Interviewer: This site on a Cro/Cl family transcriptional regulator puts neighbouring arginines close to acidic side chains and a patch of leucines and prolines. A binder has to accommodate both charges while covering nonpolar surface. Ours is an antibody Fv.

The target sequence is: MTEEQKPLEALSKAIKAAGSPTELARAVGVTPQNIFNWKRRGIPPEKVPAVVRACGGVVQGYELRPDLPELFPAPNKAA

The starting design is: VH: QVQLVQSGAEVKKPGASVKVSCKASGYTFTEYFINWVRQAPGQGLEWMGDIFPENGDTQYDKKFQGRVTMTRDTSISTAYMELSRLRSDDTAVYYCARSPSGVSGKGGLDVWGQGTTVTVSS VL: DIQMTQSPSFLSASVGDRVTITCRASQGVANSLAWYQQKPEKAPKRLIYAASSLASGVPSRFSGSGSGTEFTLTISSLQPEDFATYYCQQYLGTPWTFGQGTKLEIK

Predicted complex (target, then binder):
């Protein structure tokens, strides 16, 4: 799984868990178009916690933005 | 070779508009953002906004919201930036620059156009 | 907005010197930090991305380090062609913002 495939799959899982792009957008306070654009722009770091909450924790911040480990550290990084 | 080539210098009066073009070659135009950055004489760099050419999605710095419009024509691989209601402090060199798309691995502004000087004077 | 502050704003050094330019972000930007070189009358050129990754075609005497809020650009042995203005730029959050620049003059 490539560096781009993992976070794209994580975003897709979050959308599915929230129900739809419309439901995720409502829960996060953005538009459905914003959700689709995140595939190209990345999820804004300040929105990551709201996405995690909206999907019920199916994915975590380190899965959505693995490029930002200082902001969203993985729980088993030291292993 | 990846290249961004911009339109020529412009001289405008206050209150007018300017539209700068940026023609891309050597890569798939629809796969990268085009950003616009300006530099007033003797000053630093100021990001104005960007566009994703595939779908035309734009994002602007609040300072330019309402005065700037970024567009593109994918059939000729060209991006445009239009700035309206020009003031003398809009005098600057305007650059287009591309940036990668995607969730990770972003690298900032990897290729720059040569710049377009816009002079606003009465 | 994330403010980027460079120091020094102006630097004079000799060929062969080790030069360090610093950049501080007003809030953490992780490693989403690039460095650019700009020569007079020319467009900027990217030197470093992801805080420490050397851009293609850039001489190995250039290096970047740091993360979060504090970053450095180092030129290990200054060459005459390195006379330029250097900018840091964060690309974590919009608007993307640049430092005010560091003008490097060769003595």
């Amino acid at each position: 799984m490539t560096e781009e495939q993992k976070p794209l799959e994580a975003l897709s899982k979050a959308i599915k868990a929230a129900g739809s792009p419309t439901e995720l957008a409502r829960a996060v306070g953005v538009t459905p178009q914003n959700i689709f654009n995140w595939k190209r722009r990345g999820i804004p770091p300040e929105k990551v916690p709201a996405v995690v909450r909206a999907c019920g924790g199916v994915v975590q911040g380190y899965e959505l933005r693995p490029d930002l480990p200082e902001l969203f550290p993985a729980p088993n990084k030291a292993a | 070779q990846v290249q961004l080539v911009q339109s020529g210098a412009e001289v405008k009066k206050p209150g007018a508009s300017v539209k700068v073009s940026c023609k891309a070659s050597g890569y798939t135009f629809t796969e990268y953002f085009i950003n616009w950055v300006r530099q007033a004489p003797g000053q630093g760099l100021e990001w104005m906004g960007d566009i994703f050419p595939e779908n035309g999605d734009t994002q602007y710095d609040k300072k330019f919201q309402g005065r700037v419009t970024m567009t593109r024509d994918t059939s000729i691989s060209t991006a445009y930036m239009e700035l309206s209601r020009l003031r003398s402090d809009d005098t600057a060199v305007y650059y287009c620059a591309r940036s990668p798309s995607g969730v990770s691995g972003k690298g900032g502004l990897d290729v720059w156009g040569q710049g377009t000087t816009v002079t606003v004077s009465s | 907005d994330i403010q980027m502050t460079q120091s020094p704003s102006f630097l004079s050094a000799s060929v062969g010197d080790r030069v360090t330019i610093t950049c501080r972000a007003s809030q953490g930007v992780a490693n989403s930090l690039a460095w650019y070189q700009q020569k007079p009358e020319k467009a900027p050129k990217r030197l470093i991305y992801a805080a420490s990754s050397l851009a293609s075609g850039v001489p190995s005497r250039f290096s970047g380090s740091g993360s979060g809020t504090e970053f450095t650009l180092t030129i290990s042995s200054l060459q005459p062609e390195d006379f330029a203005t250097y900018y840091c730029q964060q690309y974590l959050g919009t608007p993307w913002t640049f430092g005010q620049g560091t003008k490097l003059e060769i003595k």

How do they meet?

Designer: All structures and outcomes here are computed predictions, with none measured by experiment. Numbering is sequential along each chain; H: and L: mark the antibody's heavy and light chains, and target residues have no prefix.

H:Asp50 and H:Asp57 form salt bridges with Arg41, while H:Phe33 lies against both Arg40 and Arg41. CDR-H3 reaches from Arg40 to Glu4, Pro7 and Leu8, and L:Leu92 covers Pro45 and Leu68. Each variant is compared with the parent, the best design so far.

Interviewer: What does H:V103D do in CDR-H3?

Designer: The predicted effect is negative. The valine packs against Pro7, Leu8 and Lys39, and its backbone hydrogen-bonds to Glu4 and Arg65. The variant has no reliable pose, but a carboxylate is probably costly to bury against that nonpolar surface.

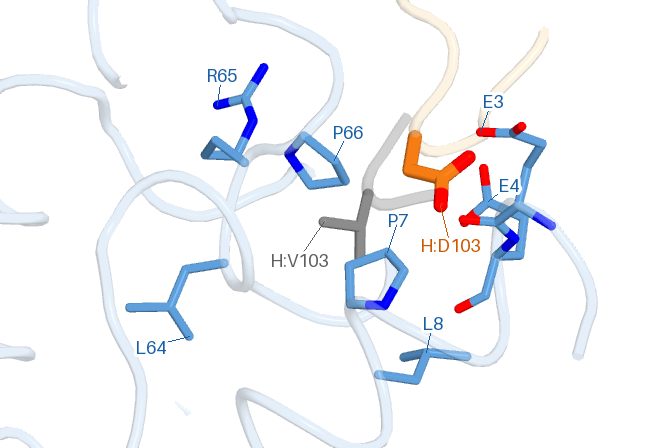
H:V103D is overlaid on the parent's pose near Glu4, Pro7 and Leu8, with the old side chain gray, the new one orange and target residues blue. Dashes in these pictures mark polar contacts in a single prediction; some don't hold up in repeat predictions, and the text doesn't count them.

Interviewer: And H:S101Y, in the same loop?

Designer: Predicted affinity is lower. The serine rests against Arg40, where a tyrosine ring may not fit, although the variant cannot be placed with confidence.

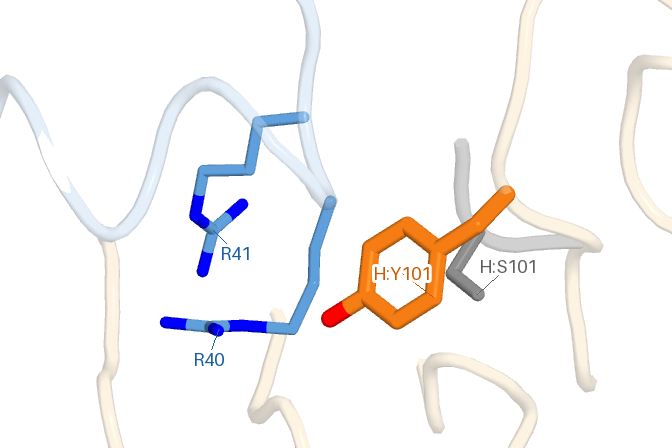
H:S101Y is overlaid on the parent's pose beside Arg40 and Arg41.

Interviewer: What about H:F52D in CDR-H2?

Designer: It is predicted to be beneficial, and this variant becomes the parent. Phenylalanine only packs against Arg40; aspartate keeps that contact and adds a salt bridge, the likely source of the gain. Arg40 also picks up contacts with H:Glu54 and the H:Thr30 backbone, and H:Asp57 gains a backbone hydrogen bond to Arg41. In exchange, H:Ser101 loosens from Arg40, and H:Val103 from Glu4 and Pro7.

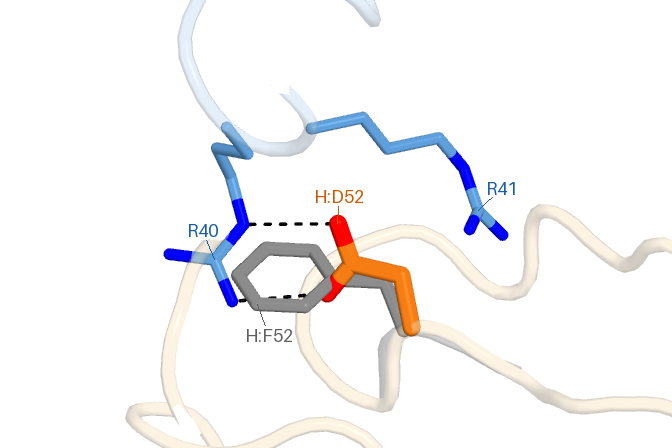
H:F52D is shown with Arg40 and Arg41.

Interviewer: How does H:G105L fare in CDR-H3?

Designer: It is predicted to be neutral, so the glycine stays. Leucine packs against Asp67, which glycine only grazes, but a hydrocarbon probably gains little from touching a carboxylate.

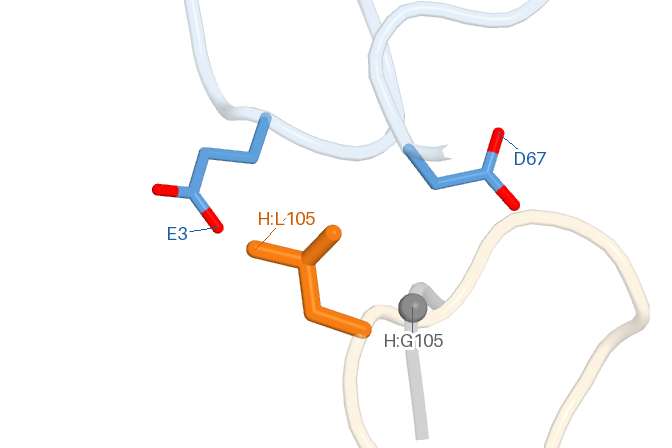
H:G105L is shown with Glu3 and Asp67.

Interviewer: What happens with H:S101Y/L:A30N?

Designer: Predicted affinity is much lower, and no dependable pose emerges. In the parent, H:Ser101 just brushes Arg40, and L:Ala30 in CDR-L1 touches Leu71. The tyrosine is suspect from its earlier result, but the asparagine may contribute.

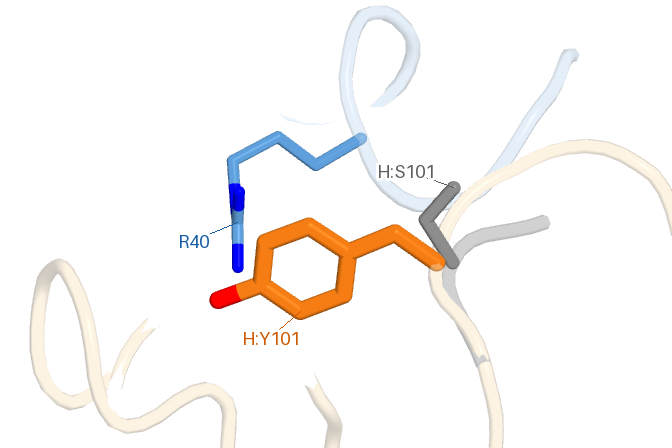
H:S101Y is overlaid on the parent's pose next to Arg40.

Interviewer: And H:F33D/H:S101P?

Designer: The pair is predicted to be strongly deleterious, with the binding geometry unresolved. It removes the CDR-H1 ring lying against Arg40 and Arg41, while proline may distort CDR-H3 near Arg40. This variant cannot separate the two effects.

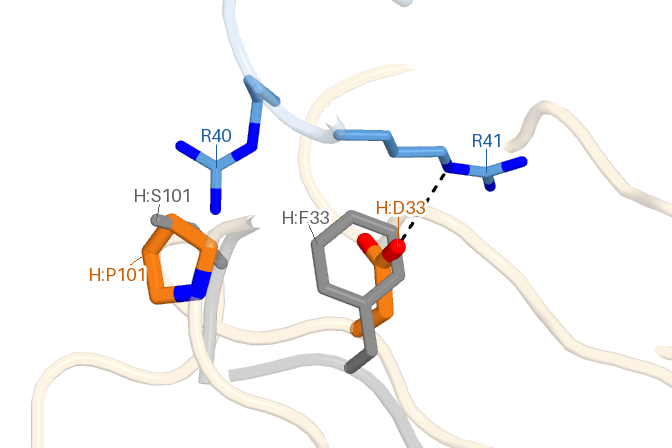
H:F33D/H:S101P is shown with Arg40 and Arg41.

Interviewer: What of H:E54D/H:S101K?

Designer: The predicted effect is strongly negative. Shortening H:Glu54 in CDR-H2 may cost its contact with Arg40, and lysine would bring a positive charge near that same arginine. Without a trustworthy pose, both remain inferences.

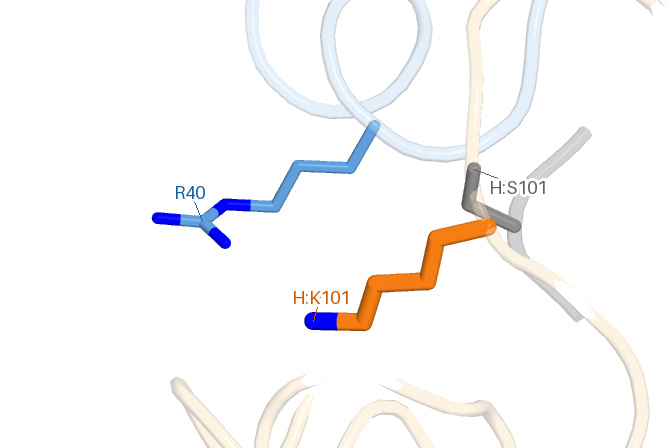
H:S101K is shown beside Arg40.

Interviewer: How about H:F33D/L:W96T?

Designer: Predicted affinity is far lower, and the complex is uncertain. The ring against both arginines is lost again. L:Trp96 in CDR-L3 makes no consistent target contact, so any cost there would probably be indirect.

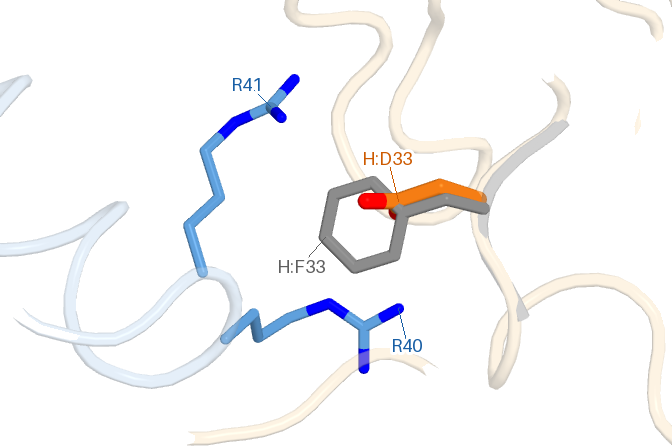
H:F33D is overlaid on the parent's pose with Arg40 and Arg41.

Interviewer: And H:F33D alone?

Designer: It is predicted to be strongly deleterious by itself, again without a reliable pose. An acid near arginines is therefore not automatically useful. This position probably needs a broad face for Arg40 and Arg41 to lie against.

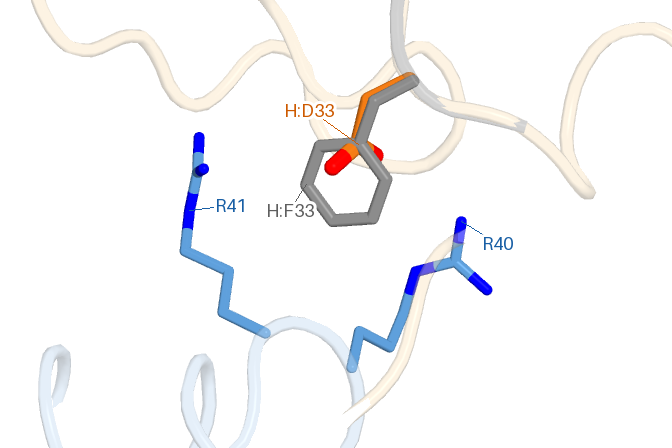
The single substitution H:F33D is overlaid on the parent's pose near Arg40 and Arg41.

Interviewer: What does H:E54D/L:L92Q give?

Designer: A strongly negative predicted effect, with no settled pose. L:Leu92 in CDR-L3 covers Pro45, Leu68 and Leu71, a nonpolar patch that glutamine should suit less well. The shorter acid near Arg40 could also be responsible.

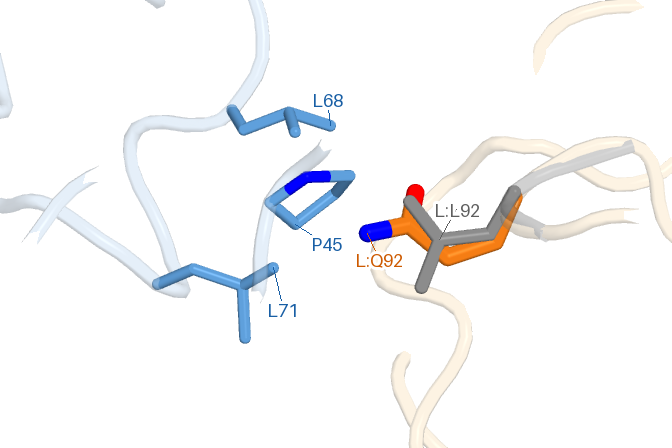
L:L92Q is overlaid on the parent's pose among Pro45, Leu68 and Leu71.

Interviewer: What about H:G105R/L:S32R?

Designer: Predicted affinity is much higher, and both substitutions enter the parent. In CDR-L1, L:Ser32 hardly reaches Leu68, whereas L:Arg32 forms a salt bridge with Asp67. H:Arg105 packs against Arg41, and H:Val103 regains Glu4 and Pro7 and adds Gly42. Each new arginine also sits near a like charge, L:Arg32 by Arg65 and H:Arg105 by Arg41. The salt bridge plausibly helps outweigh that repulsion, but neither substitution can take sole credit.

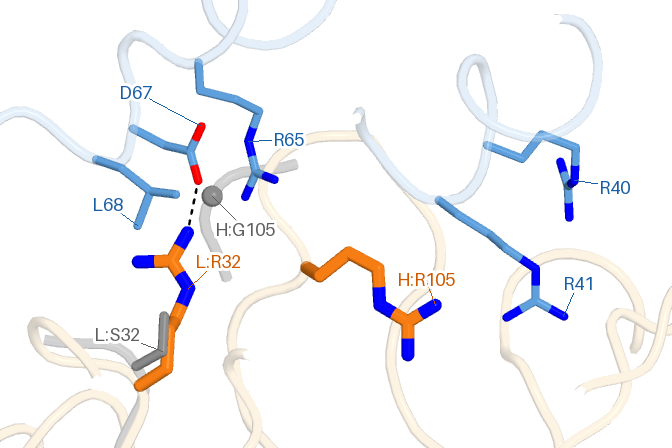
H:G105R/L:S32R is shown with Arg41, Arg65, Asp67 and Leu68.

Interviewer: And H:D52T/H:S101F?

Designer: That pair is predicted to be strongly deleterious. It removes the acid paired with Arg40 and puts a bulky ring near the same arginine. Either could hurt, and the modelled complex is too uncertain to say which.

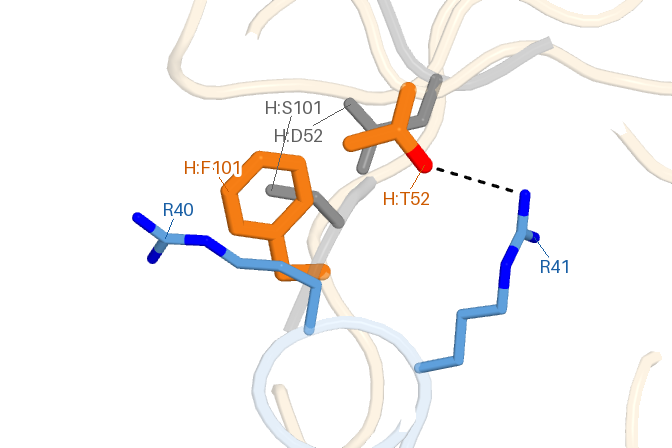
H:D52T/H:S101F is shown with Arg40 and Arg41.

Interviewer: How does H:D50S/H:D52A fare in CDR-H2?

Designer: Predicted affinity is far lower. H:Ser50 offers Arg41 a hydrogen bond in place of a salt bridge, and H:Ala52 gives up Arg40, merely skimming Arg41. New hydrogen bonds appear, including one from H:Gln59 to Arg41, but apparently cannot replace the charge pairing.

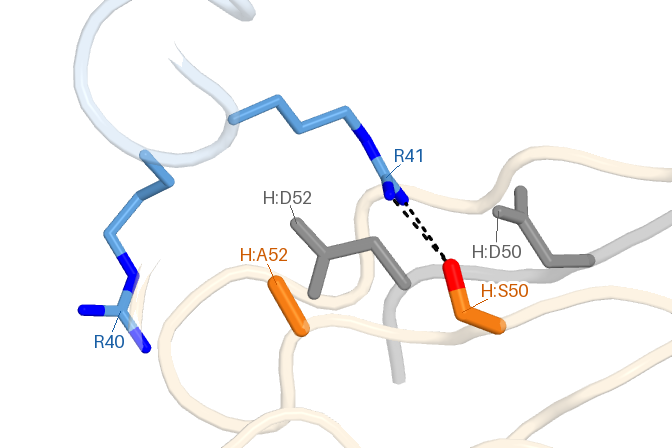
H:D50S/H:D52A is shown with Arg40 and Arg41.

Interviewer: What does H:G102T do in CDR-H3?

Designer: Its predicted effect is negative. Glycine makes a backbone-to-backbone hydrogen bond with Arg40, while threonine bonds to the Arg41 backbone instead. Next door, H:Val103 loses its hold on Glu4, Pro7 and Gly42, suggesting that the added side chain shifts the loop.

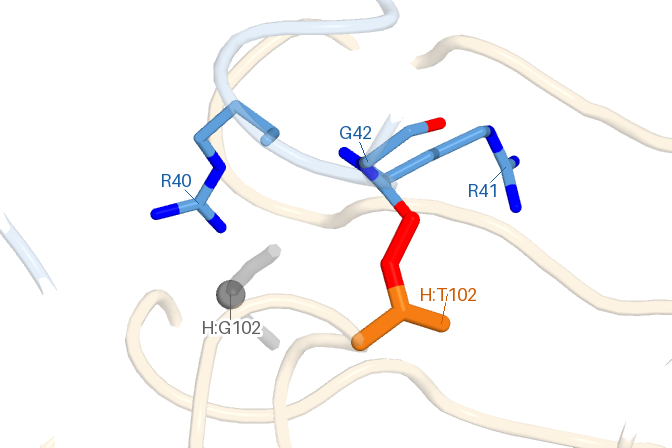
H:G102T is shown with Arg40, Arg41 and Gly42, with the parent overlaid on the variant's pose.

Interviewer: And H:S101T/H:R105S?

Designer: Predicted affinity is higher, making this the parent. H:Thr101 packs against Arg40, which serine scarcely reaches. H:Ser105 only brushes Arg65, and the positive charge beside Arg41 is gone. Closer packing, less repulsion or both could explain the gain.

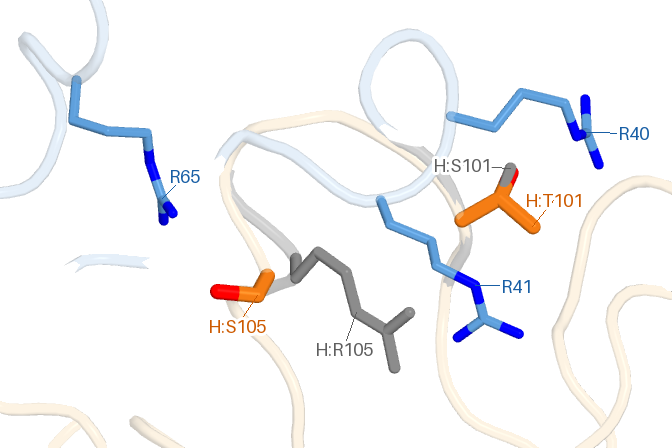
H:S101T/H:R105S is shown with Arg40, Arg41 and Arg65.

Interviewer: What about H:D50Y/H:Q59E?

Designer: The predicted effect is strongly negative, and no convincing pose results. Both original residues meet Arg41, H:Asp50 through a salt bridge and H:Gln59 through packing. Tyrosine removes the bridge and adds bulk, and the new glutamate apparently does not compensate.

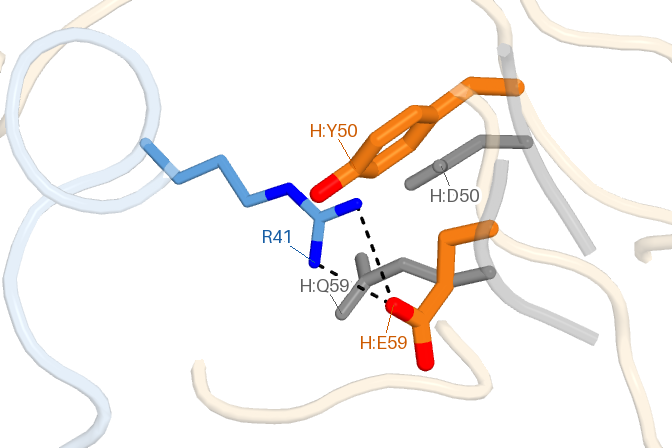
H:D50Y/H:Q59E is shown with Arg41.

Interviewer: What happens with H:S105R?

Designer: It is predicted to be deleterious, so serine stays. Arginine trades a glancing contact with Arg65 for packing against Arg41, probably at the price of repulsion. This isolates a preference for serine over arginine here, and hints that L:Arg32 drives the earlier paired gain.

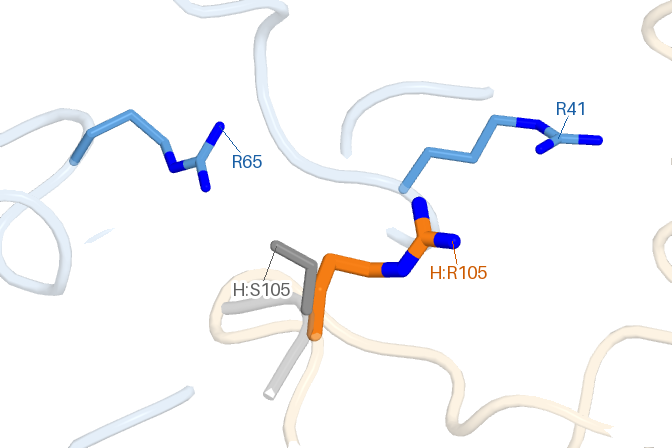
H:S105R is shown with Arg41 and Arg65.

Interviewer: And H:D52P/L:A30Y?

Designer: Predicted affinity is much lower, with the pose undetermined. Proline removes the salt bridge to Arg40 and may reshape CDR-H2, while tyrosine may crowd Glu70, which L:Ala30 touches in this parent. Their shares are unknown.

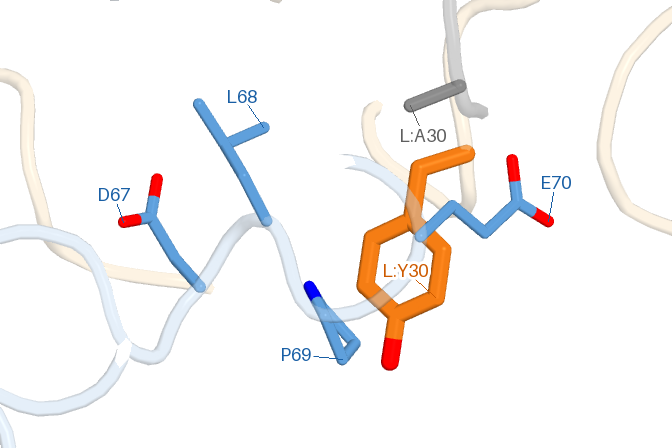
L:A30Y is shown with Asp67, Leu68, Pro69 and Glu70.

Interviewer: Which design is best overall?

Designer: The one carrying H:F52D/H:S101T/H:G105S/L:S32R. Its predicted affinity is much higher than the starting design's, and its interface is modelled with moderate confidence.

Its sequence is: VH: QVQLVQSGAEVKKPGASVKVSCKASGYTFTEYFINWVRQAPGQGLEWMGDIDPENGDTQYDKKFQGRVTMTRDTSISTAYMELSRLRSDDTAVYYCARSPTGVSSKGGLDVWGQGTTVTVSS VL: DIQMTQSPSFLSASVGDRVTITCRASQGVANRLAWYQQKPEKAPKRLIYAASSLASGVPSRFSGSGSGTEFTLTISSLQPEDFATYYCQQYLGTPWTFGQGTKLEIK

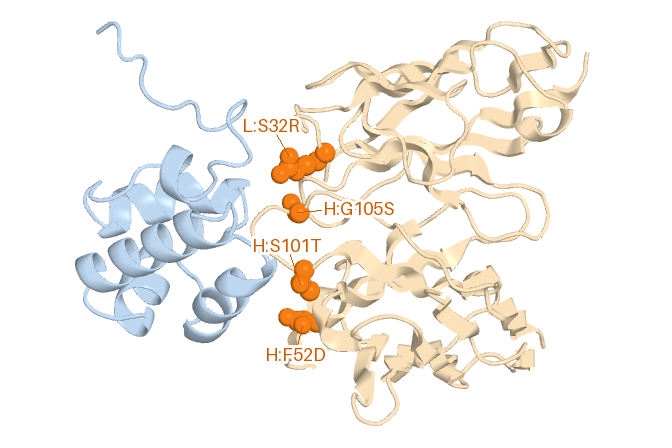
The whole final complex is shown with the target pale blue, the binder pale orange and side chains that differ from the start as orange spheres.

Interviewer: What does this target want from a binder?

Designer: The predictions favor precisely placed acids around its arginine pair: H:Asp52 for Arg40, and H:Asp50 and H:Asp57 for Arg41, with the ring of H:Phe33 alongside. In CDR-H3 they favor a small residue such as H:Thr101, the backbone contact of H:Gly102, and nonpolar H:Val103 against Pro7 and Leu8. On the light chain, the favored design sets L:Leu92 on Pro45, Leu68 and Leu71 and pairs L:Arg32 with Asp67, though the evidence for both comes from paired substitutions.

They argue against replacing H:Phe33 or H:Val103 with aspartate, adding bulk at heavy-chain positions 101 and 102, giving up the CDR-H2 salt bridges, or choosing arginine over serine at heavy-chain position 105, where it meets the like charge of Arg41.